The site on this bacterial carrier domain-containing protein poses a mixed chemical problem: its helices expose hydrophobic side chains right beside several carboxylates. A binder has to cover the greasy surface without burying charges that have no partner.

Target sequence: MKDSINGVTDLLFVRREPVQFMGNTAEQNMQRIVAYVQGASMIDPSQEIPLDRSLLEAGVFDSFGIVELITYIETEFDLAIPEEDLTREKMGSIRKMADYVSQKKAA

Starting antibody Fv: VH: QVQLKESGPGILQPSQTLSLTCSFSGFSLDLLVPIFSWIRQPSGKGLEWLAHIFQDDQKFYNPSLKSRLKISKDTSNNQVFLKITSVDTADTATYYCVQSPPDYWGQGTSVTVSS VL: DIVLTQSPGSLAVSLGQRATISCRASESVQKLKTDLLHWYQQKPGQPPKLLIYRASRRASGIPDRFSGSGSRTDFTLTINPVEADDVATYYCQQTSSYPITFGAGTKLEIK

All structures and binding effects here came from computational prediction, and none was measured. H: and L: mark the binder's heavy and light chains, each numbered sequentially; unprefixed residues are the target's.

## Trial 1: H:Phe54Tyr + L:Arg54Asn

H:Phe54 rested against Ser63 and Phe64, while L:Arg54 hydrogen-bonded to Thr71 and formed a salt bridge with Glu74. Introducing these mutations lowered the predicted affinity.

The tyrosine kept the phenylalanine's contacts, but the asparagine only grazed Glu74, and the binder shifted. Losing the charge pair was a plausible cause, though the added hydroxyl may also have mattered.

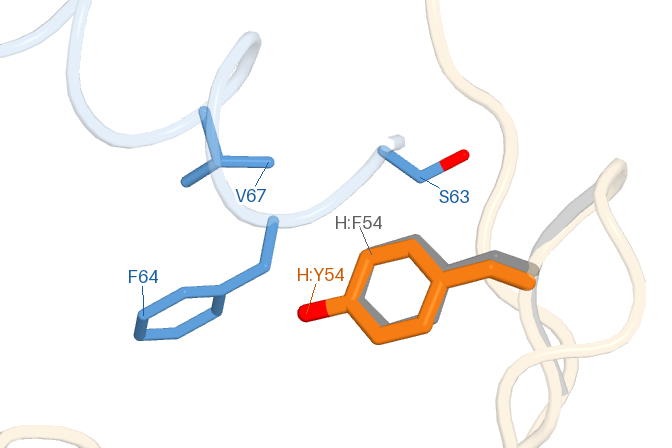
H:Phe54Tyr beside Ser63, Phe64 and Val67, with the old side chain gray, the new one orange and target residues blue. In every panel, a dashed line is a polar contact in that particular model; some don't hold up in repeat predictions, and the text doesn't count them.

## Trial 2: H:Val33Tyr + L:Arg57Trp

H:Val33 touched Ser63, Ile66 and Val67; L:Arg57 paired with Glu74 and lay against Ala80. The short version: likely better binding, so this became the running best.

H:Tyr33 gave up Ser63 but reached Ile70 and Leu86, while L:Trp57 kept only Ala80. As the pose shifted, L:Arg54 traded its Thr71 hydrogen bond for one to the Ile81 backbone. Fuller hydrophobic coverage may have outweighed the lost salt bridge.

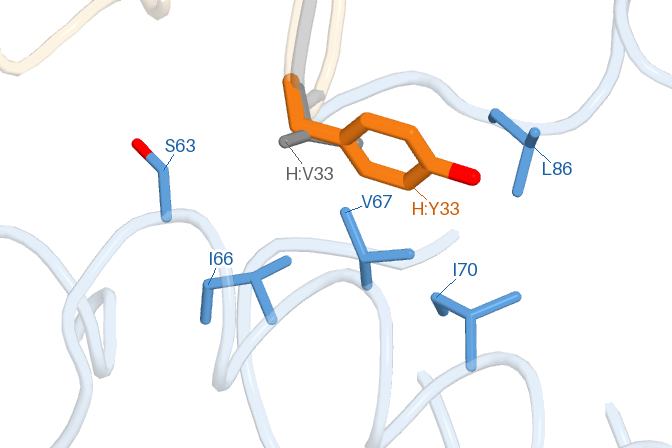
H:Val33Tyr with Ser63, Ile66, Val67, Ile70 and Leu86.

## Trial 3: H:Asp56Lys + H:Phe60Tyr

H:Asp56 touched Leu56 and hydrogen-bonded to Ser63's side chain and backbone; H:Phe60 contacted Phe64. With this pair, predicted binding weakened.

H:Tyr60 still met Phe64, but the lysine retained only Leu56, and L:Thr34 lost its hydrogen bond to Thr75. Lysine cannot accept hydrogen bonds as a carboxylate does, which probably hurt at Ser63.

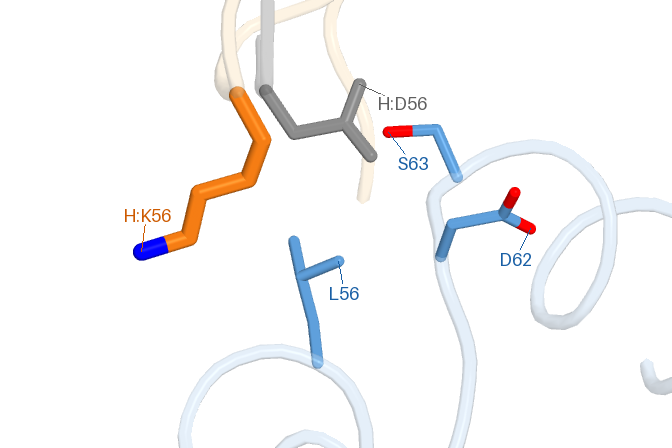
H:Asp56Lys near Leu56, Asp62 and Ser63.

## Trial 4: H:Tyr33Leu + L:Tyr98Leu

H:Tyr33 spanned Ile66, Val67, Ile70 and Leu86, and L:Tyr98 leaned on Phe64. Following these mutations, the modelled complex showed impaired binding.

H:Leu33 fell back to the original valine's contacts, and L:Leu98 had no stable partner. The pose moved, pulling H:Leu32 off Ile66 and Arg88. Although hydrophobic, leucine seemed too short to replace the ring at H:33.

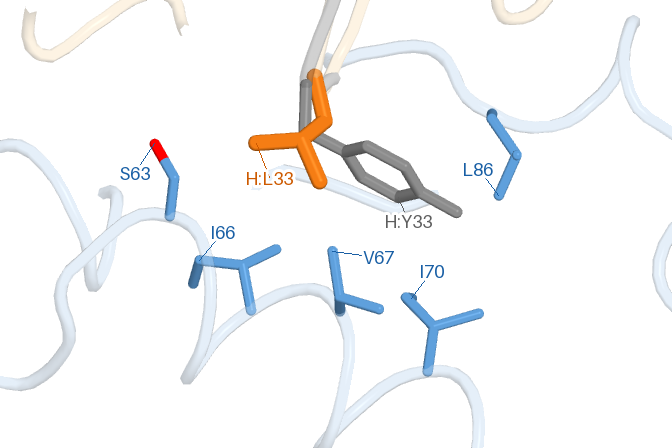
H:Tyr33Leu with Ser63, Ile66, Val67, Ile70 and Leu86.

## Trial 5: L:Tyr53Thr + L:Tyr98Val

Framework residue L:Tyr53 brushed Ile81, Pro82 and Glu83, while L:Tyr98 contacted Phe64. As a result of the two mutations, predicted affinity increased, and both were carried forward.

Neither smaller residue touched the target consistently. H:Leu32 also lost its Arg88 contact, and H:Asp56 came close to the like-charged Asp62, so the contacts did not explain the gain. The L:Tyr98 ring did appear dispensable, making H:Tyr33Leu the stronger suspect in trial 4.

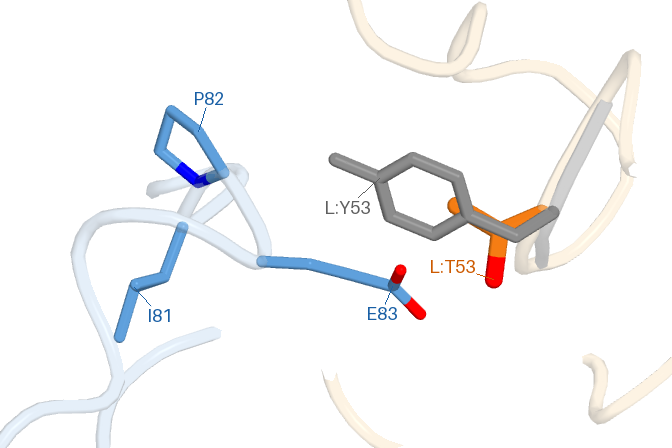
L:Tyr53Thr beside Ile81, Pro82 and Glu83.

## Trial 6: H:Tyr33Val + L:Trp57Arg

Restoring these starting residues removed the tyrosine from the Ile66, Val67, Ile70 and Leu86 patch and the tryptophan from Ala80. The double reversion weakened computed binding relative to the running best.

L:Arg57 kept Ala80 and regained the Glu74 salt bridge, but H:Val33 missed Ile70 and Leu86. This agreed with trial 2, again without separating the two positions.

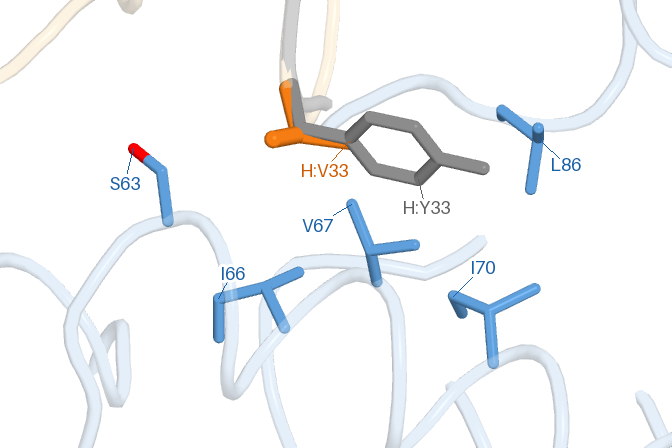
H:Tyr33Val with Ser63, Ile66, Val67, Ile70 and Leu86.

## Trial 7: H:Tyr33Val + H:Pro102Asn

H:Tyr33 covered the hydrophobic patch, and H:Pro102, in CDR-H3, sat against Glu83. Introducing this pair sharply lowered the predicted affinity.

The valine again fell short, and the asparagine hardly met Glu83. In the shifted pose, H:Leu32 lost its packing on Leu86 and H:Phe60 left Phe64. The drop exceeded trial 6's, suggesting that proline's rigid ring helped shape the loop.

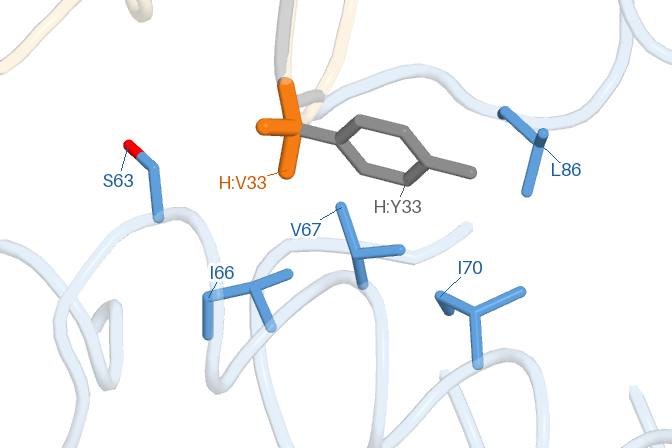
H:Tyr33Val and the site formed by Ser63, Ile66, Val67, Ile70 and Leu86.

## Trial 8: H:Leu31Phe + H:Phe54Asp

H:Leu31 skimmed Leu86 and Arg88, while H:Phe54 lay on Ser63 and Phe64. The short version: likely much worse binding.

No reliable pose emerged, so new contacts could not be read. A carboxylate facing Phe64 would be costly to desolvate, though extra bulk at H:31 might also have interfered.

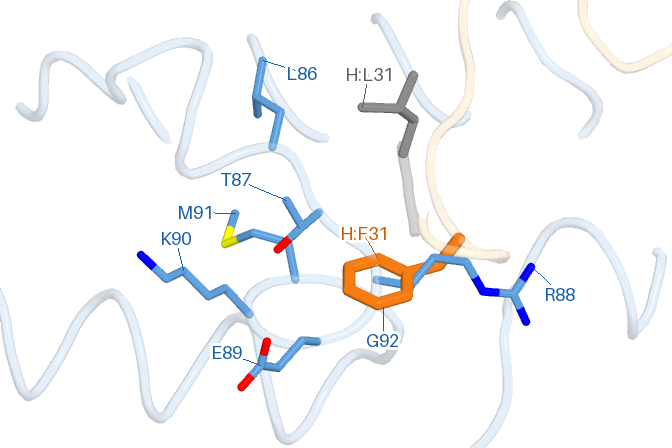
H:Leu31Phe overlaid on the earlier design's pose, near the Leu86 to Gly92 stretch.

## Trial 9: L:Lys33Ile + L:Ser60Gly

L:Lys33 rested on Thr75, and L:Ser60 lightly touched Glu84. With these mutations, predicted binding weakened greatly.

The isoleucine still met Thr75, while the glycine made no lasting contact. Neighboring L:Leu32 lost its Glu68 packing and its backbone hydrogen bond to Thr75. A branched side chain may have disturbed CDR-L1, and removing a positive charge near this acidic surface could have added to the cost.

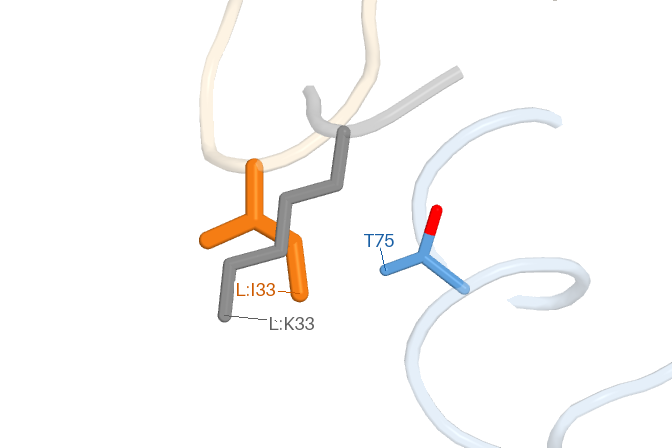
L:Lys33Ile beside Thr75.

## Trial 10: H:Asp56Gln + H:Pro102Tyr

H:Asp56 hydrogen-bonded to Ser63 between Leu56 and Asp62; H:Pro102 contacted Glu83. Following this change, the complex showed severely impaired binding in the prediction.

The model could not place the binder with confidence. Glutamine would remove the repulsion with Asp62, but its length might spoil the Ser63 bonds, and tyrosine might distort CDR-H3.

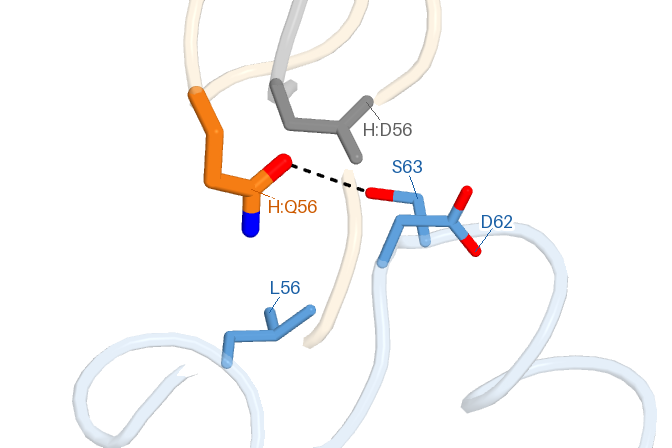
H:Asp56Gln near Leu56, Asp62 and Ser63.

## Trial 11: H:Asp30Tyr + L:Trp57Glu

H:Asp30 lay against Arg88 and hydrogen-bonded to the backbones of Arg88 and Glu89; L:Trp57 covered Ala80. As a result of these mutations, expected affinity decreased steeply.

There was no trustworthy pose to inspect. Tyrosine could have disrupted the compact polar fit at H:30, while glutamate would put a negative charge near Glu74.

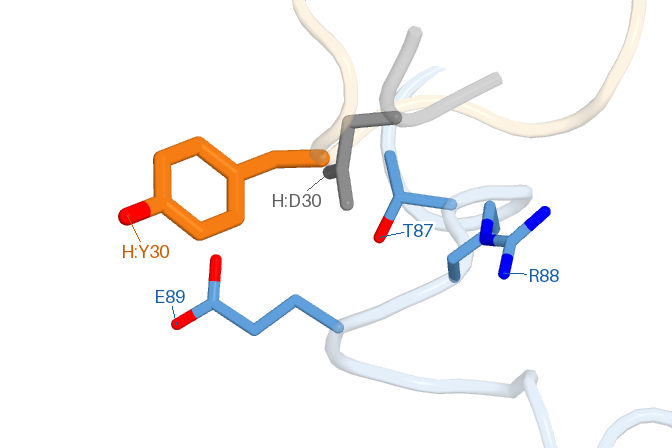
H:Asp30Tyr superimposed on the earlier design's pose, with Thr87, Arg88 and Glu89.

## Trial 12: H:Tyr33Val + H:Pro102Val

Here again, H:Tyr33 had reached Ile70 and Leu86, and H:Pro102 had touched Glu83. The two valines greatly weakened modelled binding.

H:Val33 reached neither residue, while H:Val102 contacted Glu83 and Glu84. H:Asp30 gained a salt bridge with Arg88 but lost its Glu89 bond, and H:Leu32 stopped packing on Leu86. Preserving the Glu83 contact was not enough, consistent with a conformational role for proline.

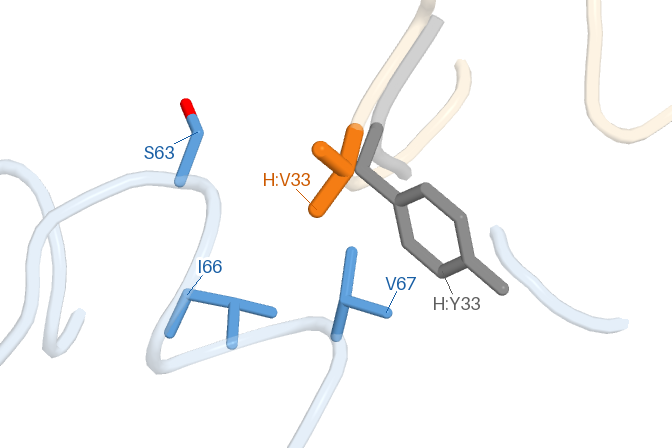
H:Tyr33Val with Ser63, Ile66 and Val67, the old binder laid onto the new pose.

## Trial 13: H:Leu31Phe + H:Pro101Asn

H:Leu31 only grazed Leu86 and Arg88, whereas H:Pro101 nestled against Glu83 and Leu86. Introducing these mutations cut the predicted affinity substantially.

The phenylalanine remained peripheral, the asparagine lost steady contact, and L:Thr34's bond to Thr75 disappeared. Losing the proline's packing was the more visible explanation, but H:Leu31Phe also featured in trial 8 and could not be cleared.

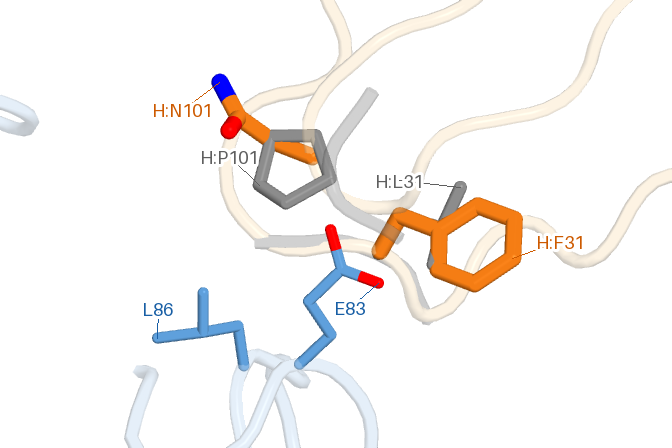
H:Leu31Phe + H:Pro101Asn with Glu83 and Leu86.

## Trial 14: H:Pro101Arg + H:Asp103His

H:Pro101 contacted Glu83 and Leu86, and H:Asp103's backbone hydrogen-bonded to Glu83. The short version: likely far worse binding.

The pose was too uncertain to interpret. Arginine might seem a natural partner for Glu83, but it probably fitted poorly in a space that held a compact proline, and the histidine may have altered the loop further.

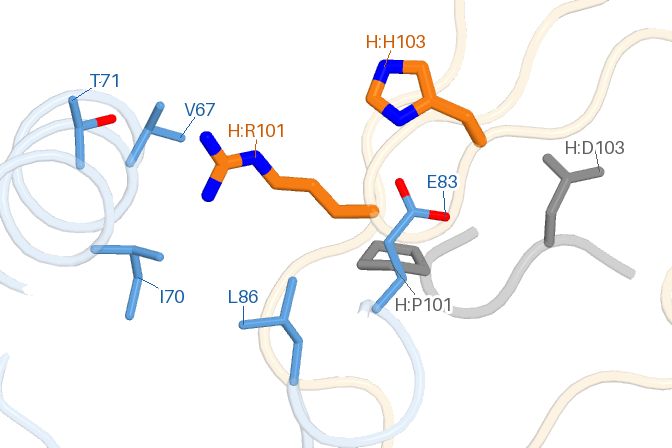
H:Pro101Arg + H:Asp103His with Val67, Ile70, Thr71, Glu83 and Leu86.

## Trial 15: H:Gln55Asn + L:Thr34His

H:Gln55 brushed Leu56 and Ser63, and L:Thr34 hydrogen-bonded to Thr75. With this pair, computed binding weakened dramatically.

The asparagine had no consistent contact, and the histidine lay against Glu74 without bonding to Thr75. The small hydroxyl probably suited this helix better than an imidazole, although the two mutations were not tested separately.

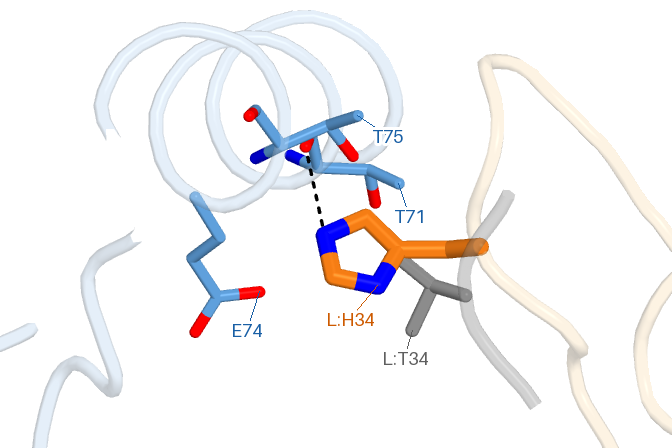
L:Thr34His beside Thr71, Glu74 and Thr75.

## What the predictions favor

The best design came from trial 5, carrying H:Val33Tyr + L:Tyr53Thr + L:Arg57Trp + L:Tyr98Val. It had a confidently modelled interface and better predicted binding than the start.

Final sequence: VH: QVQLKESGPGILQPSQTLSLTCSFSGFSLDLLYPIFSWIRQPSGKGLEWLAHIFQDDQKFYNPSLKSRLKISKDTSNNQVFLKITSVDTADTATYYCVQSPPDYWGQGTSVTVSS VL: DIVLTQSPGSLAVSLGQRATISCRASESVQKLKTDLLHWYQQKPGQPPKLLITRASWRASGIPDRFSGSGSRTDFTLTINPVEADDVATYYCQQTSSVPITFGAGTKLEIK

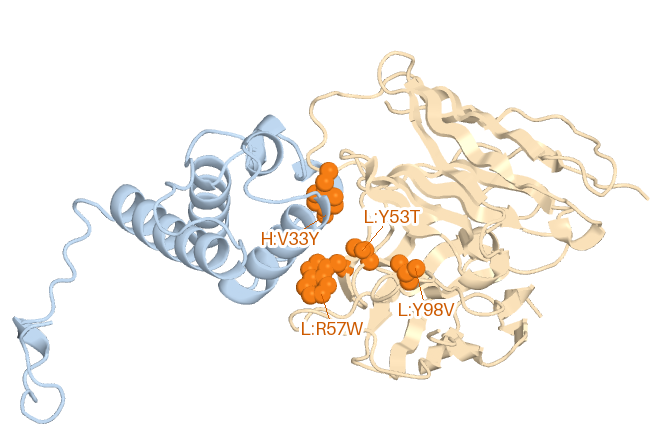
The whole final complex, with the target pale blue, the binder pale orange and side chains that differ from the start as orange spheres.

Since every trial changed two residues, preferences at single positions remain inferences. The predictions favored a hydrophobic center, with H:Leu32 and a large aromatic at H:33 covering Ile66, Val67, Ile70 and Leu86, and phenylalanines at H:54 and H:60 against Phe64. Prolines at H:101 and H:102 suited the surface around Glu83.

At the rim, they favored short polar side chains: H:Asp30 by Arg88, H:Asp56 at Ser63 and L:Thr34 at Thr75. L:Arg54 supplied a positive partner for Glu74, and L:Lys33 lay by Thr75. The preferred combination also had tryptophan at L:57 over Ala80 and smaller residues at L:53 and L:98.

The changes to avoid, on these predictions, were shrinking H:33, replacing the CDR-H3 prolines, enlarging the short polar residues, and placing carboxylates against Phe64 or near Glu74. An added salt bridge did not make up for lost hydrophobic coverage.